Shaping a minibinder against a RelE/ParE family toxin

The target is a RelE/ParE family toxin from a type II toxin-antitoxin system of Gemmata, or possibly one domain of it: MSAVVSPAAQADTMAIALWYDQQPGRYGTAFNEAVRSAIRAISDAPRQFPPAEDAPTGREFREYFIERFQRRVIYQVRGEDVLVVAVIHSSRRPGAWHRNLPADPPSETT

The starting design is a minibinder of 70 residues with three helices: MLTKKERRFLEAFEIFSQANGGKPPTAKDLKEIVREARKALPTESERRAVLKNLKKLVKNYPRIKKEAKQ

Predicted structure:
Amino acid sequence: MSAVVSPAAQADTMAIALWYDQQPGRYGTAFNEAVRSAIRAISDAPRQFPPAEDAPTGREFREYFIERFQRRVIYQVRGEDVLVVAVIHSSRRPGAWHRNLPADPPSETT
Amino acid sequence: MLTKKERRFLEAFEIFSQANGGKPPTAKDLKEIVREARKALPTESERRAVLKNLKKLVKNYPRIKKEAKQ
């Protein structure tokens, strides 16, 4: 099983970690490690976690919830592969992540 | 010589490089990361503050990467 992280999800994580480092507590490193752990858990058992309730039809999207930071890690299951497409706050509007979805294969080859 | 922000940026970026087969970022990847980051934060003031720092970090990525290996 291999996981790929989209530029949108990379951007989400980088922006949030920088934001946490500007806040009291400076939790940017802890946030990065939580995302790393989430990606590892997703890669280990991609169908272990629940479907994303706000997902568009026709594609298999699931989510890992980072409880400490209240973030949803949204990923698409593509057969034996996984594509992480967003890392968003649980309070964001349903479907806020739809605009950033990469096309289905072969977009992974680039 | 890396600042704390530079170190944070590199840590986050390396998480995704390792997941993506260890490929270094292209100029297209870096440009897309800046474009997408404005969507990650809920308010305009948070976006403005973070995006300024992120754009600087992305622009300086070659230097940051090089210094991290020293």

The site on the target is mostly helical. It takes in one stretch from P7 to Q22 and another from G28 to I39, along with the strand residues A3 to V5, the loop residues S2 and R26, and R99 in a later helix. All structures and binding outcomes here come from a structure prediction model, and none is measured. Each round alters the working design, meaning the best one so far. At first that is the starting design, which cannot be placed on the target with confidence.

What happens when the binder takes K4→A in its first helix? Computed binding stays about the same. Alanine removes a positive charge and generally suits a helix, but neither version has a reliable position on the target, so there are no contacts to compare. The working design keeps K4.

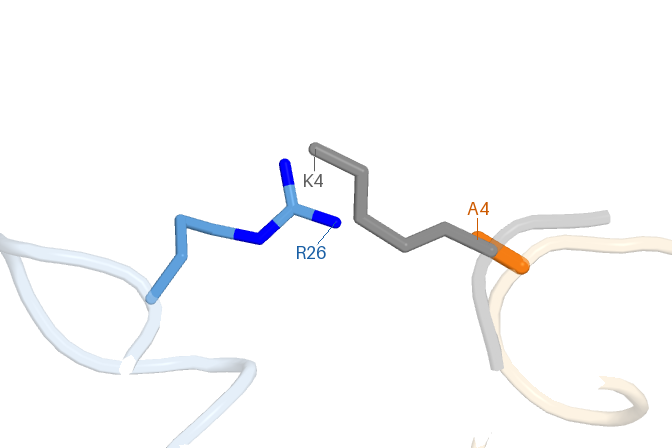
Binder K4→A is shown with target R26, with the old side chain gray, the new one orange and the target residue blue. The close-ups each come from a single predicted structure, whose polar contacts are dashed; only those that persist from model to model count as bonds in the text.

What about two neighbouring replacements in a binder loop, E44→H and S45→P? The variant is predicted to bind more tightly, and it becomes the working design. The binder now takes a definite position, although neither new residue touches the target consistently. Proline may stiffen the loop, or losing a negative charge may help, but the two effects cannot be separated here.

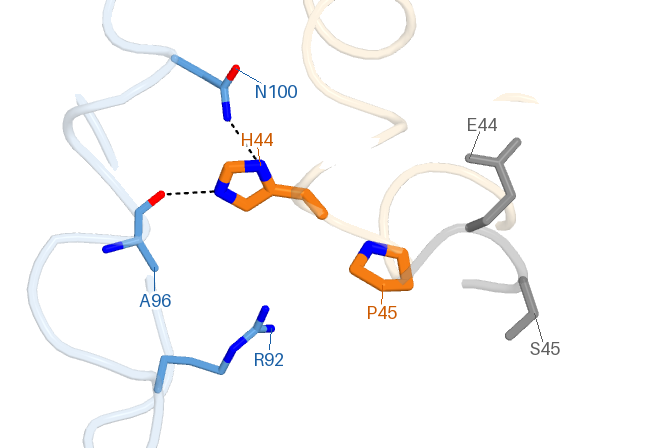
Binder E44→H and S45→P appear with target R92, A96 and N100, with the old binder laid onto the new pose.

How does the binder fare with V50→W in its third helix? The modelled interaction gets weaker. The valine rests against target A15, and with tryptophan the binder's placement becomes uncertain. A small alanine lets another helix come close, which probably leaves too little room for a double ring. V50 stays.

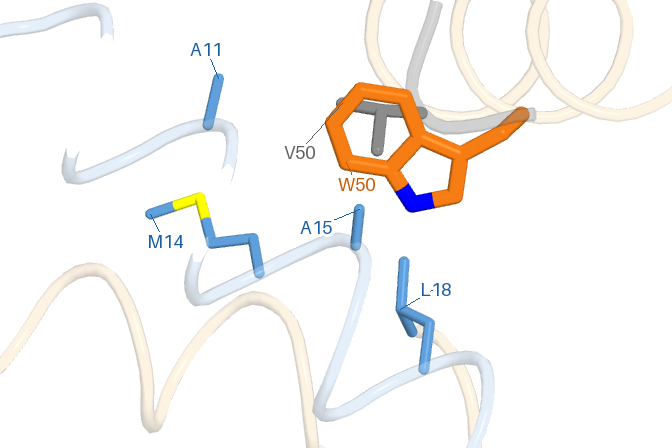
Binder V50→W is laid onto the earlier design's pose beside target A11, M14, A15 and L18.

What follows from K5→F and F16→W together in the binder's first helix? The predicted effect is negative, and both are dropped. Beforehand, binder K5 lies against target L18, while binder F16 nestles among target V5, Q10, T13 and M14. Afterwards no dependable arrangement emerges. Tryptophan may overfill the space that phenylalanine occupies, though either replacement could be responsible.

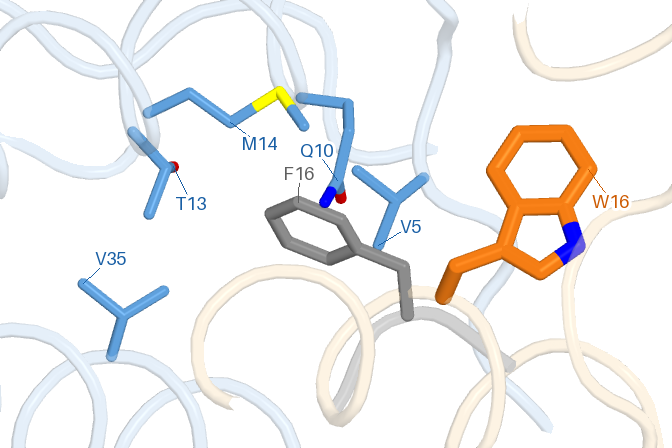
Binder F16→W is drawn with target V5, Q10, T13, M14 and V35.

And if the binder receives E11→K in its first helix and N20→F in the following loop? Computed binding goes down sharply, so neither is kept. Binder E11 packs against target T29 and hydrogen-bonds to it, whereas binder N20 only grazes target A3 and V4. The variant has no clear placement. Lysine cannot accept a hydrogen bond as glutamate does, and phenylalanine may crowd the target's strand, so there are two plausible causes.

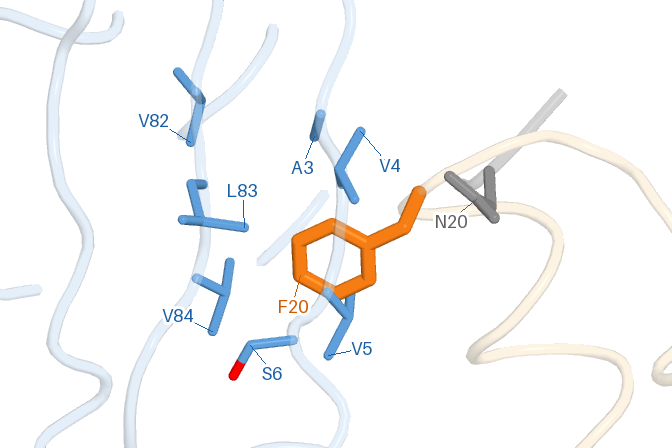
Binder N20→F is overlaid on the earlier design's pose near target A3 to S6 and V82 to V84.

What does A49→E do in the binder's third helix? It is predicted to be helpful and is carried forward. Neither side chain has a lasting contact with the target. Elsewhere, however, binder H44 now packs against target R92 and hydrogen-bonds to it, and binder R47 settles against target A15. The benefit seems indirect, perhaps a shift in how the loop and the start of this helix sit.

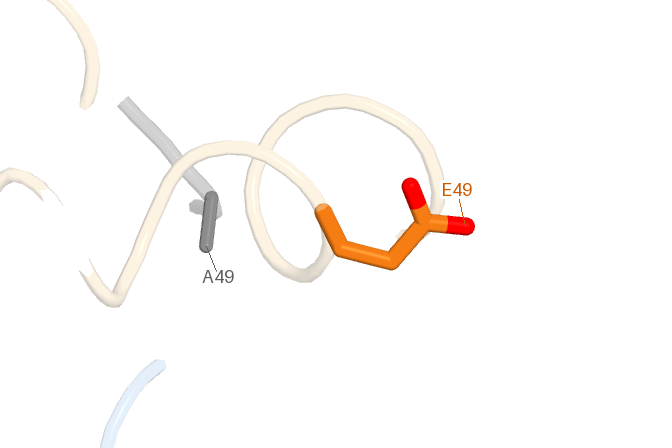
Binder A49→E is shown with no target residue close enough to be drawn.

Where does H44→D, in the binder's loop, take the design? This variant is predicted to bind more weakly, and H44 remains. The histidine's hydrogen bond and packing with target R92 give way to a salt bridge, and binder R8 gains a contact with target A17. An exposed charge pair competes with water, so it may not repay the lost packing of the ring.

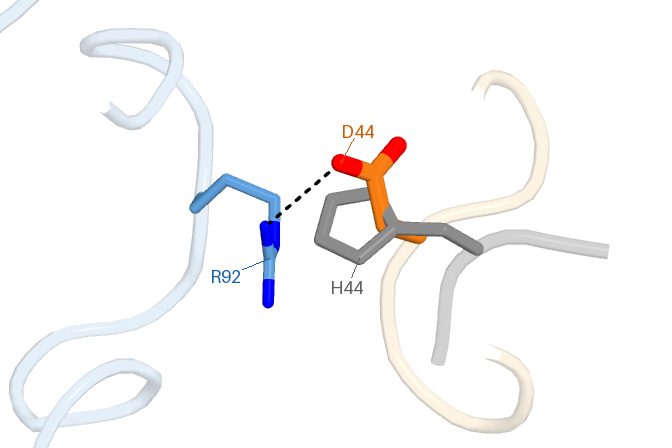
Binder H44→D is shown beside target R92.

What comes of pairing E11→H with A19→L in the binder's first helix? The modelled interaction gets much weaker, and the pair is discarded. In the working design, binder E11 hydrogen-bonds to target T29 and N32, and binder A19 lightly brushes target A3, V4, V5 and I39. The variant cannot be placed reliably. Histidine may fail to reproduce those bonds, or leucine may need more room than there is.

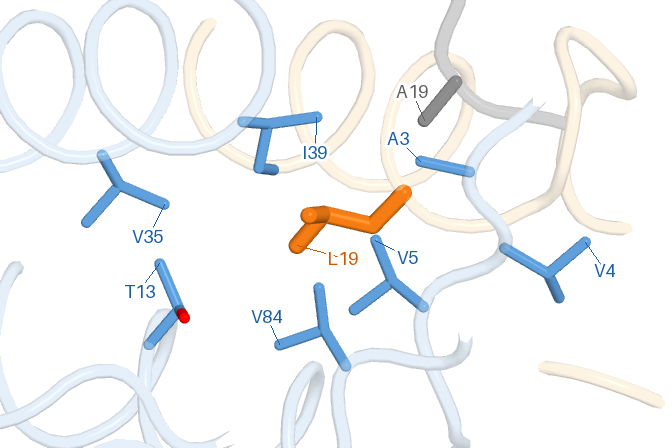
Binder A19→L is laid onto the earlier design's pose among target residues including A3, V4, V5 and I39.

How does the design respond to A37→E in its second helix? The predicted effect is strongly negative, so A37 stays. The alanine just reaches target A11, and with glutamate the complex loses its definite arrangement. A long, charged side chain probably fits poorly so near a nonpolar surface. A residue that makes little contact can still matter by being small.

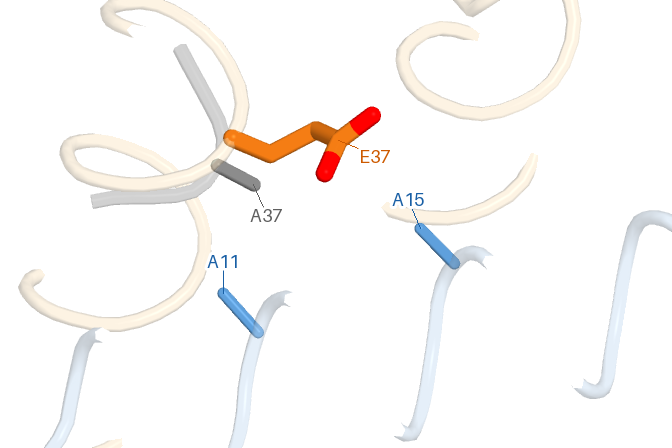
Binder A37→E appears with target A11 and A15.

What is the effect of R8→A in the binder's first helix? Computed binding falls steeply, and R8 is retained. The arginine lies across target D21, G28 and T29, forming a salt bridge with D21 and a hydrogen bond with T29, while its backbone bonds to target N32. With alanine there is no trustworthy placement. A methyl group offers neither the reach nor the charge, which suggests that this arginine is an anchor.

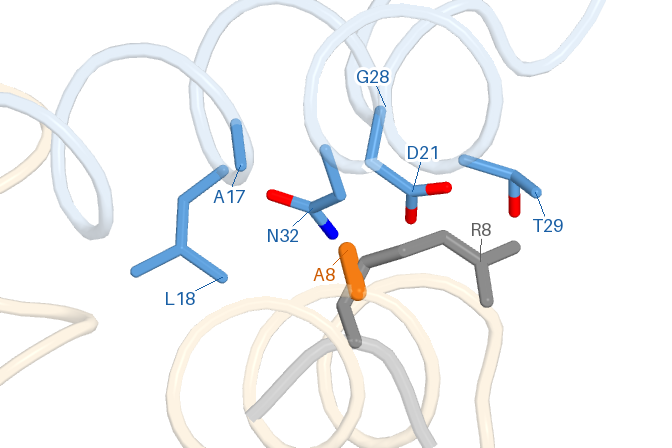
Binder R8→A is shown with target A17, L18, D21, G28, T29 and N32.

What if the binder takes R8→S, along with L57→M in its third helix? The pair is predicted to be harmful and is left behind. Serine hydrogen-bonds to target D21 and keeps the backbone bond to target N32, but the salt bridge and the arginine's packing are gone. Binder position 57 has no regular contact either way. Binder A12, I15 and A19 gain contacts with target Q10, V35 and V4 respectively, while binder F16 loses target V5, T13 and M14, suggesting that the helix has shifted.

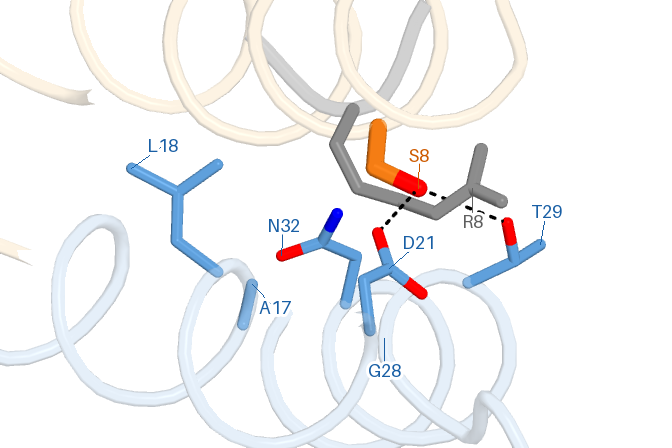
Binder R8→S is drawn among target residues including D21, G28, T29 and N32.

And R8→F, combined with E36→R in the binder's second helix? This design is predicted to bind far more weakly, and it is set aside. Its position on the target is unresolved. Phenylalanine has bulk but cannot make the arginine's polar links to target D21 and T29. The other replacement reverses a charge where binder E36 leans on target P7 and A8, so both may contribute.

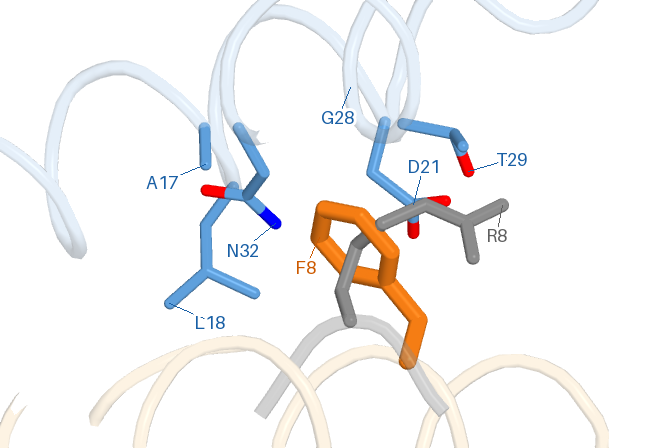
Binder R8→F appears with target A17, L18, D21, G28, T29 and N32.

What happens with I33→V in the binder's second helix? Computed binding goes up, and valine joins the working design. Although one carbon smaller, it meets the same target residues as isoleucine: P7, Q10 and A11. Binder K4 also gains packing against target D21. The smaller side chain may let the binder seat itself better, though the local contacts do not show why.

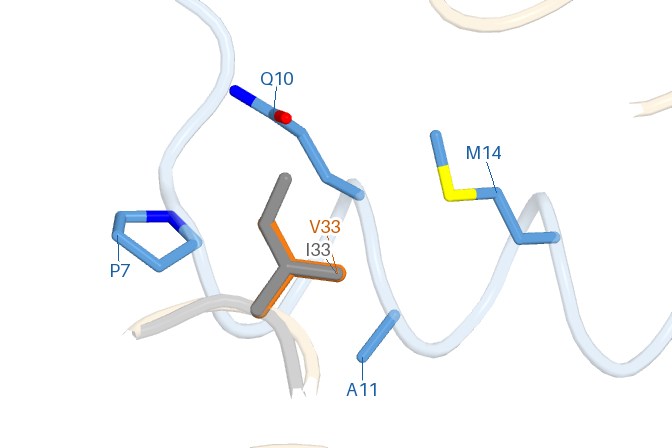
Binder I33→V is shown with target P7, Q10, A11 and M14.

How does K4→R play out in the binder's first helix? The modelled interaction gets stronger, and the replacement is adopted. Both side chains lie against target D21 and R26, close to the like charge of R26, but arginine adds a salt bridge to D21. That bridge plausibly outweighs the loss of contact between binder F16 and target M14. Alanine may have made no difference here earlier because the binder had no settled position then.

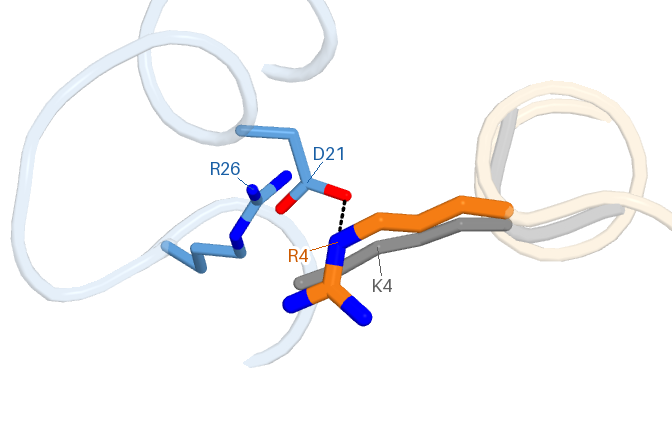
Binder K4→R is drawn beside target D21 and R26.

What about the next residue along the binder, with K5→E? The replacement is predicted to be harmless but brings no clear gain, so K5 stays. Glutamate rests on target L18 as lysine does, and binder L57 now touches that leucine too. The contact probably relies on the carbon stem that both side chains share, with the charge at the tip mattering little.

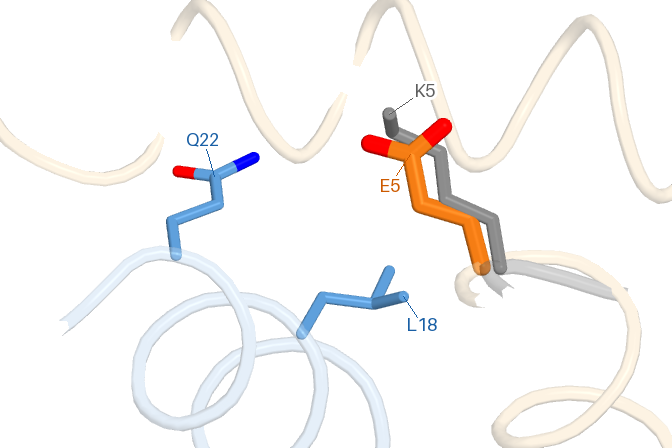
Binder K5→E appears with target L18 and Q22.

What does the binder make of R8→T? Computed binding drops a long way, and the arginine stays. Threonine packs against target A17, D21 and G28, hydrogen-bonds to D21 and keeps the backbone bond to target N32, but it has no salt bridge and misses target T29. Binder K5 and E11 lose their packing on target L18 and T29 respectively, while binder F16 and N20 gain contacts farther along. Taken together, the variants at this position point to a need for both length and positive charge.

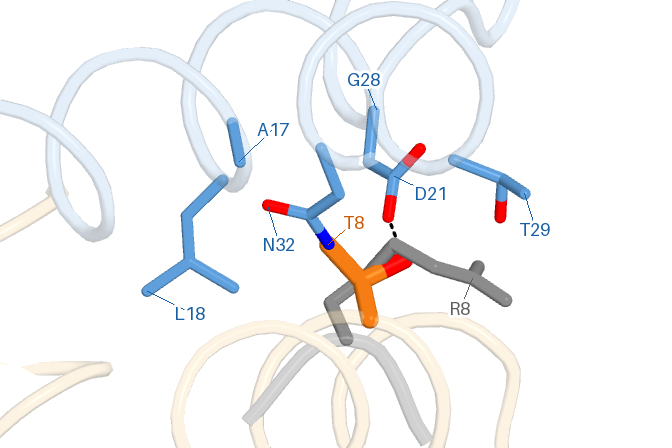
Binder R8→T is shown among target residues including A17, D21, G28, T29 and N32.

What results from E11→S alone in the binder's first helix? It is predicted to be very harmful and is not kept. Glutamate hydrogen-bonds to target T29 and N32, whereas serine only skims target N32 and R36. Binder R4 also loses its salt bridge to target D21, although binder F16 regains target M14. Serine is polar but apparently too short, and losing E11 may likewise have hurt the two earlier pairs that replaced it.

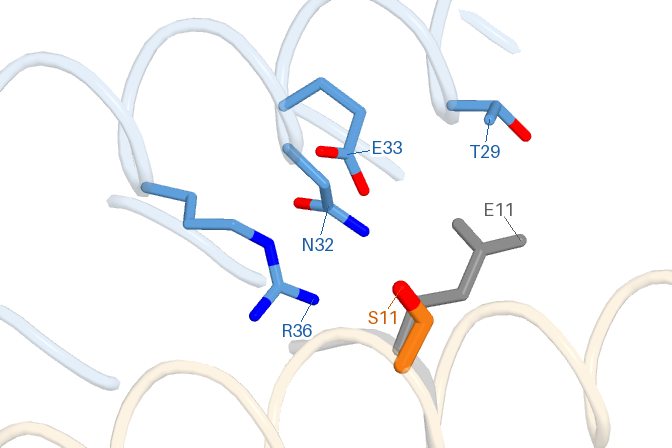
Binder E11→S is drawn with target T29, N32, E33 and R36.

How about E14→H, one turn along the same binder helix? The predicted effect is negative, so E14 remains. The glutamate makes only glancing contact with target R36, and histidine makes no persistent contact. Binder L54 loses target M14, while binder F16 gains it and binder N20 engages target V4 and V5. Opposite charges attract without close packing, so the loss of a pull toward target R36 is one possible explanation.

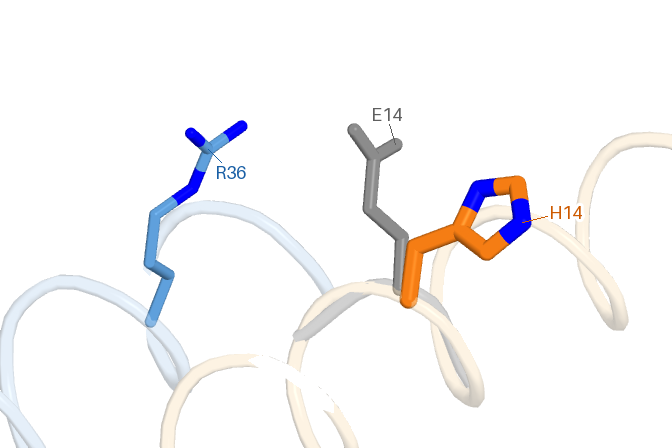
Binder E14→H appears beside target R36.

What happens when the binder's second helix takes E36→L and K39→D? The variant is predicted to bind much more weakly, and neither replacement is kept. Leucine retains contact with target P7 and A8 and adds N100. Where lysine has no stable partner, aspartate forms a salt bridge with target R99, a hydrogen bond to target N100 and a backbone bond to target R92. Despite these and other gains, binder E32 loses target P7, and binder V33 loses target P7 and Q10. The new contacts may draw this helix away from a better seat.

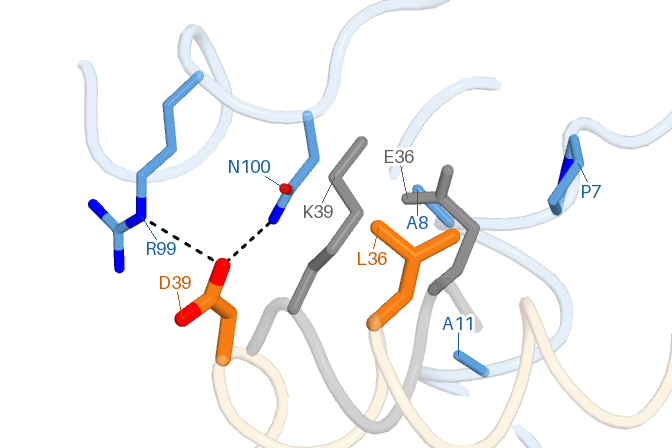
Binder E36→L and K39→D are shown with target P7, A8, A11, R99 and N100.

The best design overall carries K4→R, I33→V, E44→H, S45→P and A49→E. It has a confidently modelled interface and is predicted to bind far more tightly than the starting design. Its sequence is: MLTRKERRFLEAFEIFSQANGGKPPTAKDLKEVVREARKALPTHPERREVLKNLKKLVKNYPRIKKEAKQ

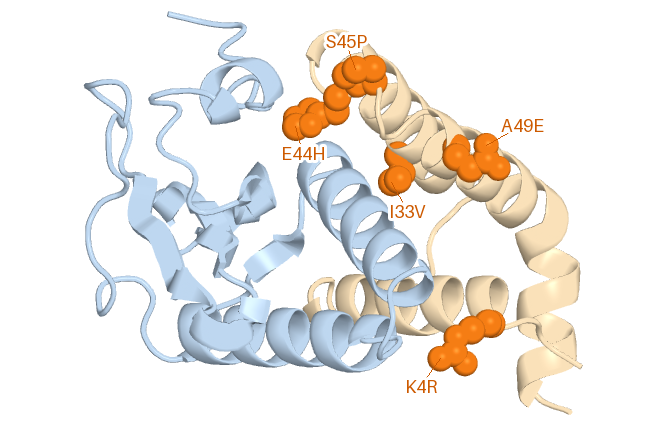
The whole final complex is shown with the target pale blue, the binder pale orange and the side chains that differ from the start as orange spheres.

So what does this target want from a binder? The predictions favor a first helix with long, charged side chains facing the target's polar patch. That means arginines at binder positions 4 and 8 for target D21, glutamate at 11 for target T29 and N32, and glutamate at 14 near target R36. Of these, binder R8 and E11 show the largest predicted losses when replaced alone, while position 5 accepts either lysine or glutamate.

Beside that patch, the favored design covers target M14 with binder F9, A12, F13 and L54, and sets binder I15 and Q18 against target R36, though none of these is varied. Binder F16 meets target V5, Q10 and T13, binder E32 and E36 lie against target P7, and binder R47 pairs with target D12. Opposite target A11 and A15, the predictions favor compact nonpolar side chains: valine at binder positions 33 and 50, and alanine at 37. Around the loop before the third helix, they favor binder H44 with P45, along with E49, which seems to act indirectly.

The predictions argue against shortening binder R8 or E11, putting an acid at binder position 44, and bringing bulk or charge to positions 37 and 50, where the helices come close. They also give no reason to prize a new salt bridge when it comes at the cost of existing packing.